# Interface chemistry of a minibinder against a Bacillota response regulator

The site on this Bacillota response regulator posed a mixed chemical problem. A helical face carrying both greasy and polar side chains lay beside loops with acidic residues, glycine backbone and an exposed phenylalanine. A 64-residue helical minibinder had to cover the nonpolar parts while accommodating the polar groups among them.

Target sequence: MKKILLVDDEQSFLQNLDMALSKYFEIYAATGVREAIDILKQNVIDLICSDLYMRDGTGVDLLQEVKKNHRNIPFILLSGIEYNWDIKMAEHYGAIFIPKGEFDLIKQIVTIADL

Starting binder: DELRELFRRAVRRLRRANKRAYREFLSAFIRALAETDDEEEIIESLERFLRRYRDARLGIEAAQ

Predicted complex (target, then binder):
């Protein structure tokens, strides 16, 4: 099973996303940028799915840290807000944006993971 | 697809009206996606969800 890192500081959403993806992936979950980085240091992660705005940083901050370590991990930015400059910036760095209210959300994540 | 667009408009109105209810809605939405791939069933279940949050129940009327 491929290993996905889910990063979101909204606990209820994180738990439900974990449940929705658990038949496709081995799940690693973080509630912020710092915890996500610790997980990445200690585990081989195949796909990252991160929220944009968190209390200790942003999904853009996390993406830049991932790129800094020369890792070519697919990065999904999953957000409930409308398209904005930060999302555009993340896409410039190679992230894939998916709205949290998208009916095809699970299917898109699975497709990006090449499952 | 007309149903999807009406639903999206209702969700955008909810987001602007009540950010807490919107966060709860998104959590419920992901749960619904895990349980069924029938879009009409998903929309119906989420309308009932929004009725429990009276202040946030604004724009899902067209979701039928």
């Amino acid at each position: 099973m491929k290993k996905i890192l889910l990063v979101d500081d909204e606990q209820s959403f994180l738990q439900n996303l974990d449940m929705a993806l658990s038949k496709y992936f081995e799940i690693y979950a973080a509630t912020g940028v710092r915890e996500a980085i610790d997980i990445l240091k200690q585990n081989v992660i195949d796909l990252i799915c991160s929220d944009l705005y968190m209390r200790d940083g942003t999904g853009v901050d996390l993406l830049q840290e991932v790129k800094k370590n020369h890792r070519n991990i697919p990065f999904i930015l999953l957000s409930g807000i409308e398209y904005n400059w930060d999302i555009k910036m993340a896409e410039h760095y190679g992230a894939i944006f998916i709205p949290k209210g998208e009916f095809d959300l699970i299917k898109q994540i699975v497709t990006i993971a090449d499952l | 697809d007309e149903l999807r667009e009406l639903f999206r408009r209702a969700v955008r109105r909810l987001r602007r009206a009540n950010k807490r209810a919107y966060r709860e809605f998104l959590s419920a939405f992901i749960r619904a996606l895990a349980e069924t791939d029938d879009e009409e069933e998903i929309i119906e279940s989420l309308e009932r969800f929004l009725r429990r949050y009276r202040d946030a129940r604004l724009g899902i009327e067209a979701a039928q």

All structures and effects described here were computed, and none was confirmed by experiment. Each step made an edit to the baseline, the best binder up to that point, and was judged against it.

## Around the target's K100–D104 loop

Step 1 was L26W, in the binder's second helix, where leucine had rested against the target's F13 and K100. When it was modeled, the complex was destabilized. The variant had no reliable placement, so its contacts could not be read, but the indole may have been too bulky for this space.

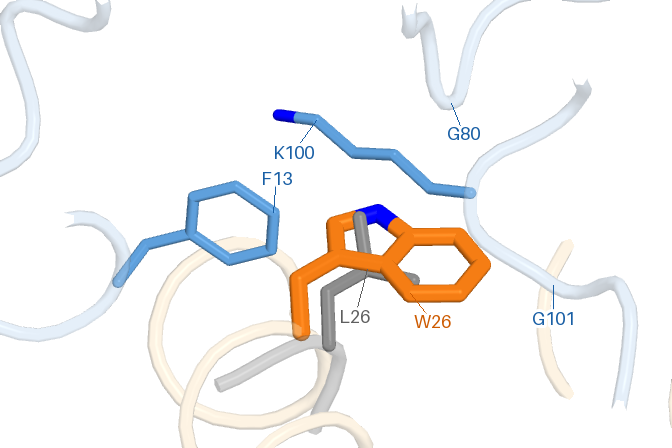
L26W near the target's F13, G80, K100 and G101, with the old side chain in gray, the new one in orange and target residues in blue. Here and below, any dashes link polar atoms that lie close in one sampled model; the description keeps to bonds found in a majority of the models.

Step 2, F7V, replaced a first-helix ring that had lain against the target's F103. Predicted affinity fell far below the baseline's. No dependable binding geometry emerged, and a plausible explanation was that valine lacked both the reach and the flat face to meet F103.

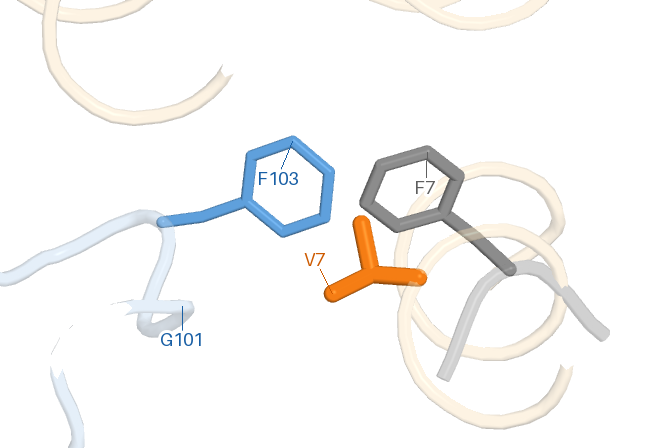
F7V overlaid on the earlier design's pose, with the target's G101 and F103.

Step 3, R4N, changed a first-helix arginine that had touched the target's F103 and formed a salt bridge with its D104. The edit yielded a looser predicted binder. Its position on the target was uncertain, though short, neutral asparagine could presumably replace neither arginine's long stem nor its charge.

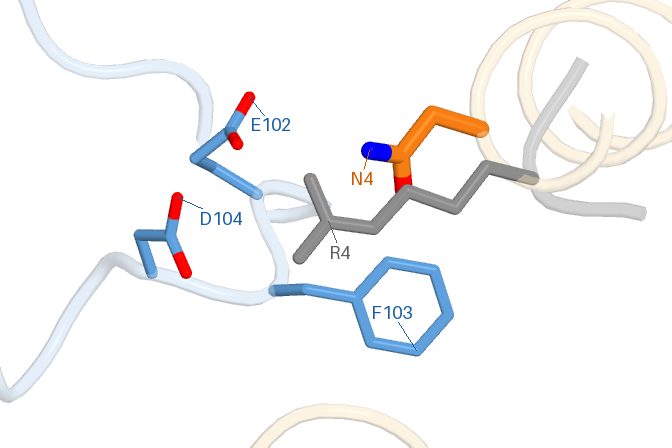
R4N overlaid on the earlier design's pose, beside the target's E102, F103 and D104.

## The helical face and the G80 loop

Step 4 was I30L, in the second helix, where isoleucine had nestled among the target's F13, N16, L17 and L105. Relative to the baseline, computed binding improved. Leucine kept F13, N16 and L17 but left L105. Elsewhere, the binder's L3 reached the target's F103 and its F7 reached G101, while its R15 lost a salt bridge to E82 and its Y22 left G80. Moving the branch point away from the backbone may have let the helices settle differently. I30L entered the baseline.

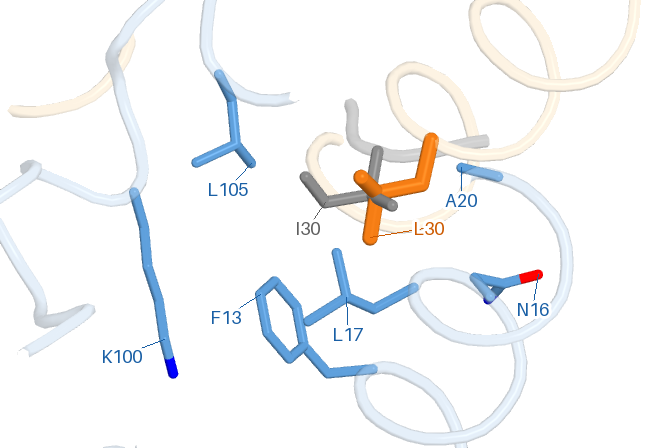
I30L among the target's F13, N16, L17, A20, K100 and L105.

Step 5, R15I, altered a first-helix arginine that now leaned on the target's G80. In predicted binding, the variant was severely impaired. It found no trustworthy pose, and a stiff hydrocarbon was probably a poor partner for the exposed backbone and acidic E82 of this target loop.

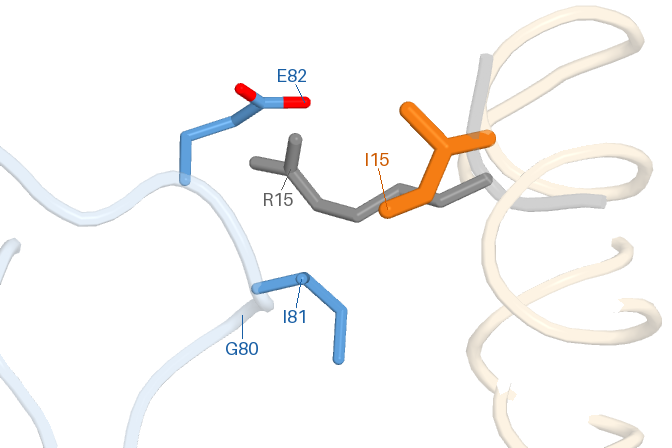
R15I overlaid on the earlier design's pose, next to the target's G80, I81 and E82.

## Beside the target's G101

Step 6 was F7I, at a ring that by then spanned the target's G101, E102 and F103. Carrying it, the binder was predicted to be much weaker than the baseline. As with valine, the docking was unreliable, suggesting that hydrophobicity alone could not replace the ring's shape.

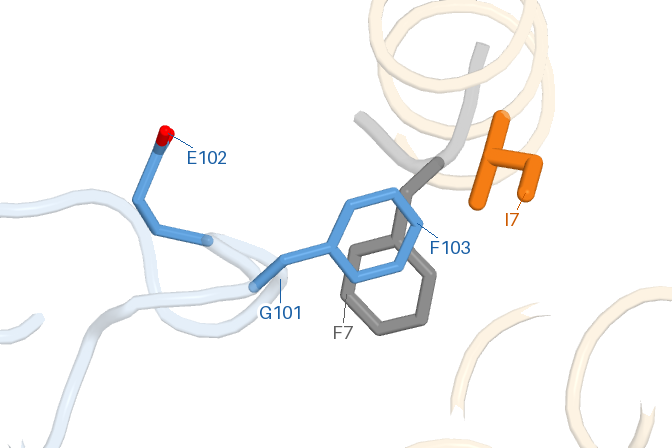
F7I beside the target's G101, E102 and F103.

Step 7, F7Y, changed the same phenylalanine lying along the target's G101, E102 and F103. When this edit was modeled, the complex was stabilized. Tyrosine stayed against G101 and F103 and hydrogen-bonded to the G101 backbone. The binder's L30 also gained the target's I106, although its R8 lost a salt bridge to E102. The likely benefit was a polar anchor added to a ring that already fitted. F7Y was carried forward alongside I30L.

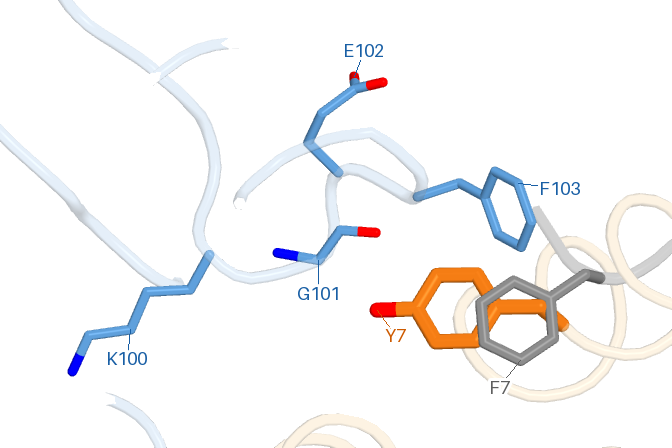
F7Y with the target's K100, G101, E102 and F103, the old binder overlaid on the new pose.

Step 8, L26D, replaced a leucine then in contact with the target's K100 and G101. Computed affinity dropped sharply from the baseline. No credible pose was found. Despite the nearby lysine, stripping water from a carboxylate in this sheltered spot was probably too costly.

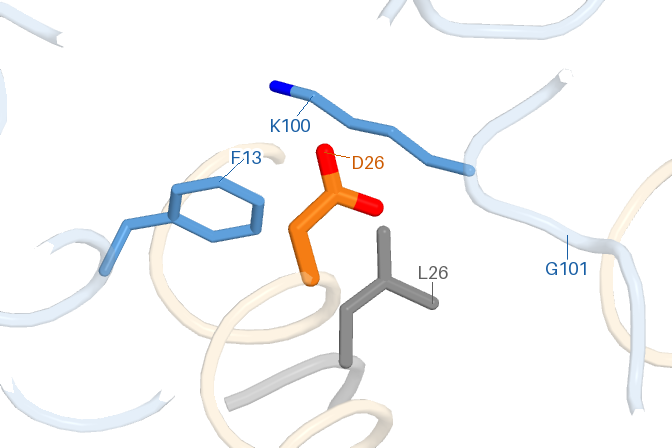
L26D near the target's F13, K100 and G101.

## Around the target's N16, and away from the site

Step 9 was R31L, at a second-helix arginine that had only grazed the target's N16. The edit gave a tighter predicted binder. Leucine settled against both N16 and M19, while the binder's R15 regained its salt bridge to E82 and its S27 hydrogen-bonded to the target's S12 backbone. A compact nonpolar group seemed a better match for methionine than a mobile charge. R31L joined the baseline.

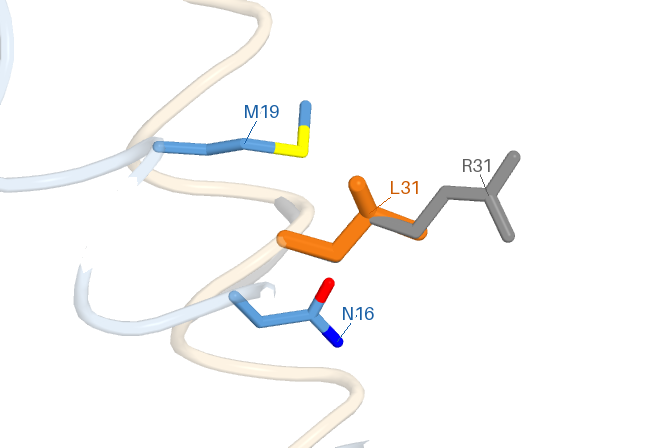
R31L beside the target's N16 and M19.

Step 10, L30F, enlarged the leucine seated among the target's F13, N16, L17 and I106. Against the baseline, modeled binding deteriorated badly. The ring touched F13, N16, L105 and I106 but not L17. The binder's L26 also came off F13, and its R15 off E82. The larger side chain may have wedged the surfaces out of register.

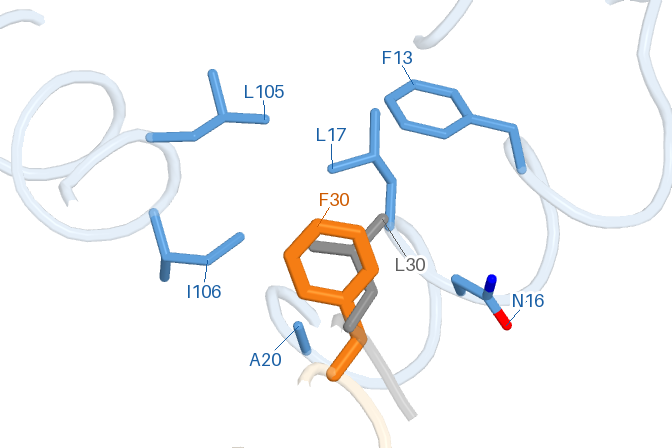
L30F among the target's F13, N16, L17, A20, L105 and I106.

Step 11, E41A, trimmed a third-helix glutamate with no persistent contact to the target. Predicted binding was essentially unchanged. Alanine made no lasting contact either, as suited a position outside the interface, and the baseline kept E41.

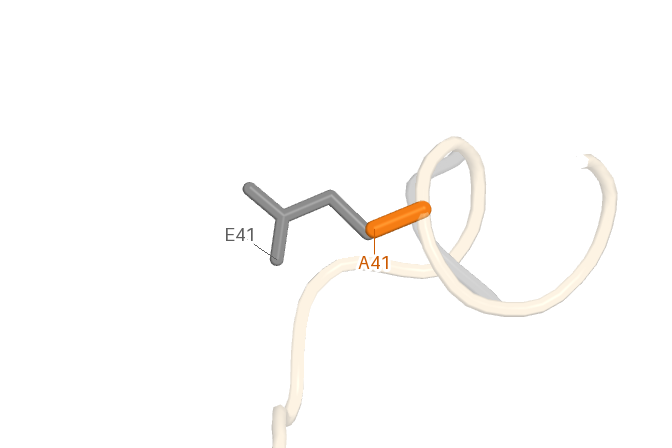
E41A, with no target residue close enough to be drawn.

## Along the target's loops

Step 12 was Y7W, replacing the tyrosine that had hydrogen-bonded to the target's G101 backbone and lain against G101 and F103. With tryptophan, the binder was heavily impaired in predicted binding. The hydrogen bond and the F103 contact survived, but the packing against G101 did not. The binder's L3, R15 and L26 also lost packing on the target's F103, E82 and G101, respectively. New contacts elsewhere, including a salt bridge from the binder's R8 to E102, did not compensate. The fused ring was probably too large to sit as tyrosine had.

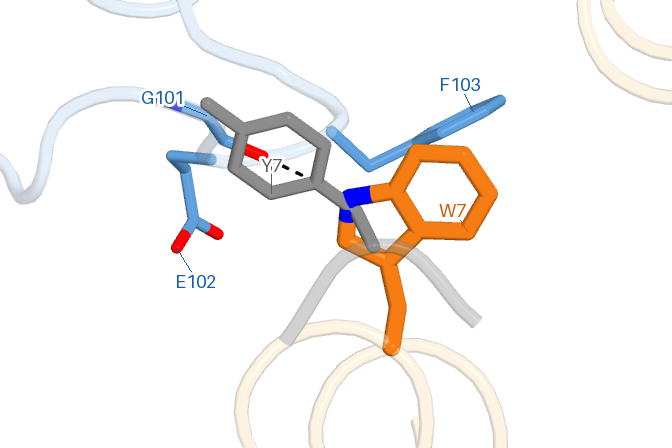
Y7W with the target's G101, E102 and F103, the old binder overlaid on the new pose.

Step 13, L26Q, changed the leucine that now bridged the target's F13, K100 and G101. Once it was modeled, the complex was strongly destabilized. Glutamine hydrogen-bonded to the K100 backbone and still touched G101, but gave up F13, and the binder's R15 and S27 lost hydrogen bonds to the target's backbone. Together with aspartate, this suggested that polar groups could not substitute for nonpolar packing here.

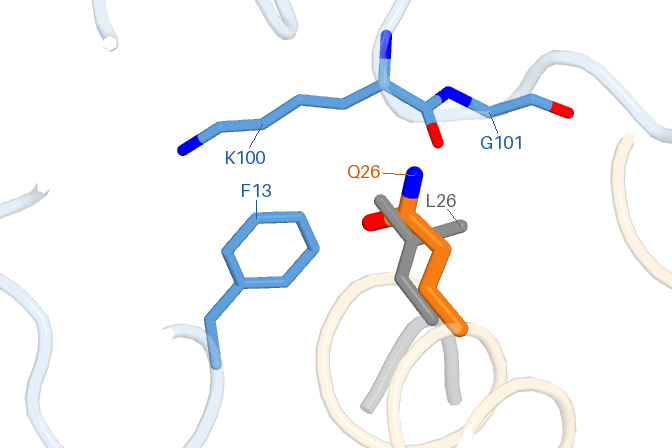
L26Q near the target's F13, K100 and G101.

Step 14, F29Y, added a hydroxyl to a second-helix ring resting on the target's F103. Predicted affinity roughly matched the baseline's. Tyrosine kept that contact and hydrogen-bonded to the F103 backbone, while the binder's R15 stopped packing against E82. The contacts did not show why the added bond brought no gain, and F29 stayed.

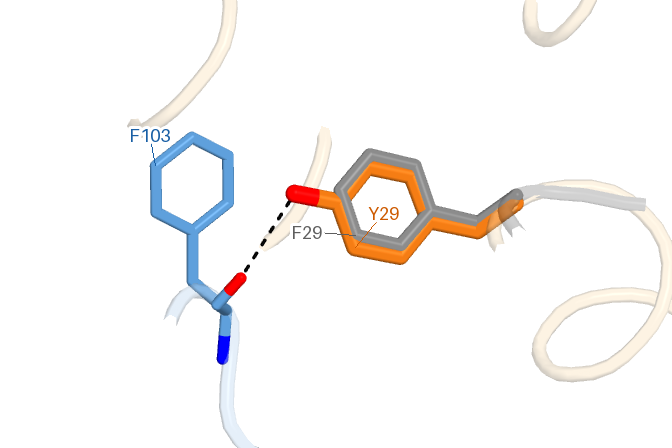
F29Y against the target's F103.

Step 15 was R15K, where arginine had hydrogen-bonded to the target's G80 backbone and both touched and paired with E82. The edit yielded a binder about equivalent to the baseline in the predictions. Lysine retained only the G80 bond. Set against the isoleucine result, this implied that a long, positively charged donor mattered more than the salt bridge itself. R15 was kept.

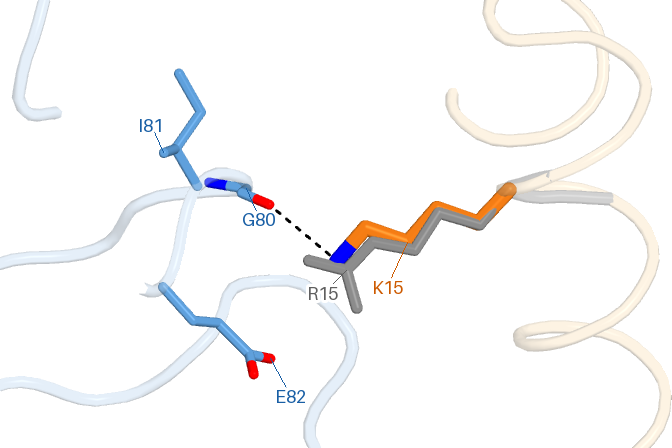
R15K next to the target's G80, I81 and E82.

Step 16, L26I, swapped the leucine touching the target's F13, K100 and G101 for its isomer. Computed binding remained about level with the baseline. Isoleucine held F13 and K100 but not G101, and the binder's S27 lost a hydrogen bond to the target's S12. Preserving size and nonpolar character apparently sufficed. The baseline retained L26.

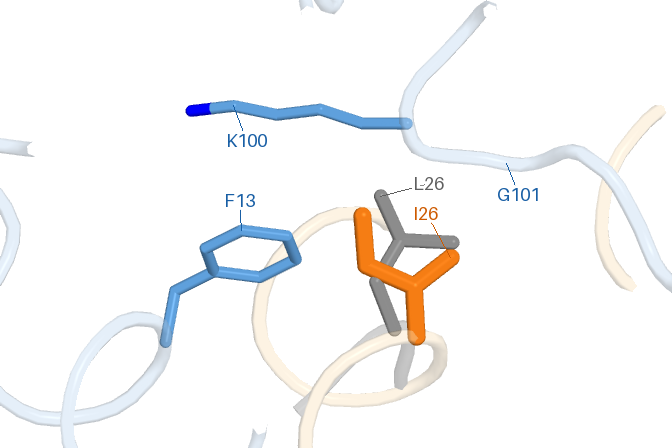
L26I near the target's F13, K100 and G101.

## The interface as a whole

The best design was F7Y+I30L+R31L. It was predicted to bind far better than the starting binder, and its interface was modeled with confidence.

Final binder: DELRELYRRAVRRLRRANKRAYREFLSAFLLALAETDDEEEIIESLERFLRRYRDARLGIEAAQ

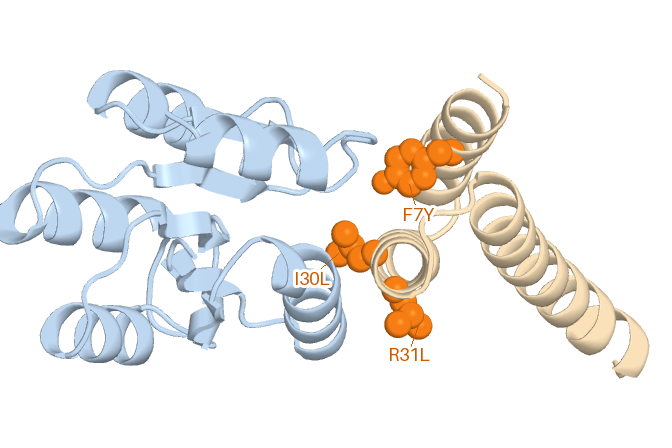
The final complex, with the target in pale blue, the binder in pale orange and side chains that differ from the start as orange spheres.

The predictions favored a closely fitted nonpolar ridge on the binder's second helix. That meant leucine or isoleucine at 26 against the target's F13 and K100, leucine at 30 among F13, N16, L17 and I106, and leucine at 31 against N16 and M19. The target's F103 was covered by the binder's L3, R4, Y7 and F29. Tyrosine did best at 7, where it also bonded to the target's G101 backbone, and either phenylalanine or tyrosine served at 29.

At the polar edges, the predictions favored arginine at binder position 4, paired with the target's D104, and arginine or lysine at 15, reaching the G80 backbone. The binder's S27 hydrogen-bonded to the target's S12 and N16, and its D37 paired with K23, but neither was varied.

The models disfavored oversized rings (tryptophan at binder positions 7 or 26, phenylalanine at 30), valine or isoleucine at 7, polar side chains at 26, and loss of the long basic residue at 4 or 15. An added hydrogen bond accompanied a predicted gain only where the side chain also kept its fit, and even then did not guarantee one.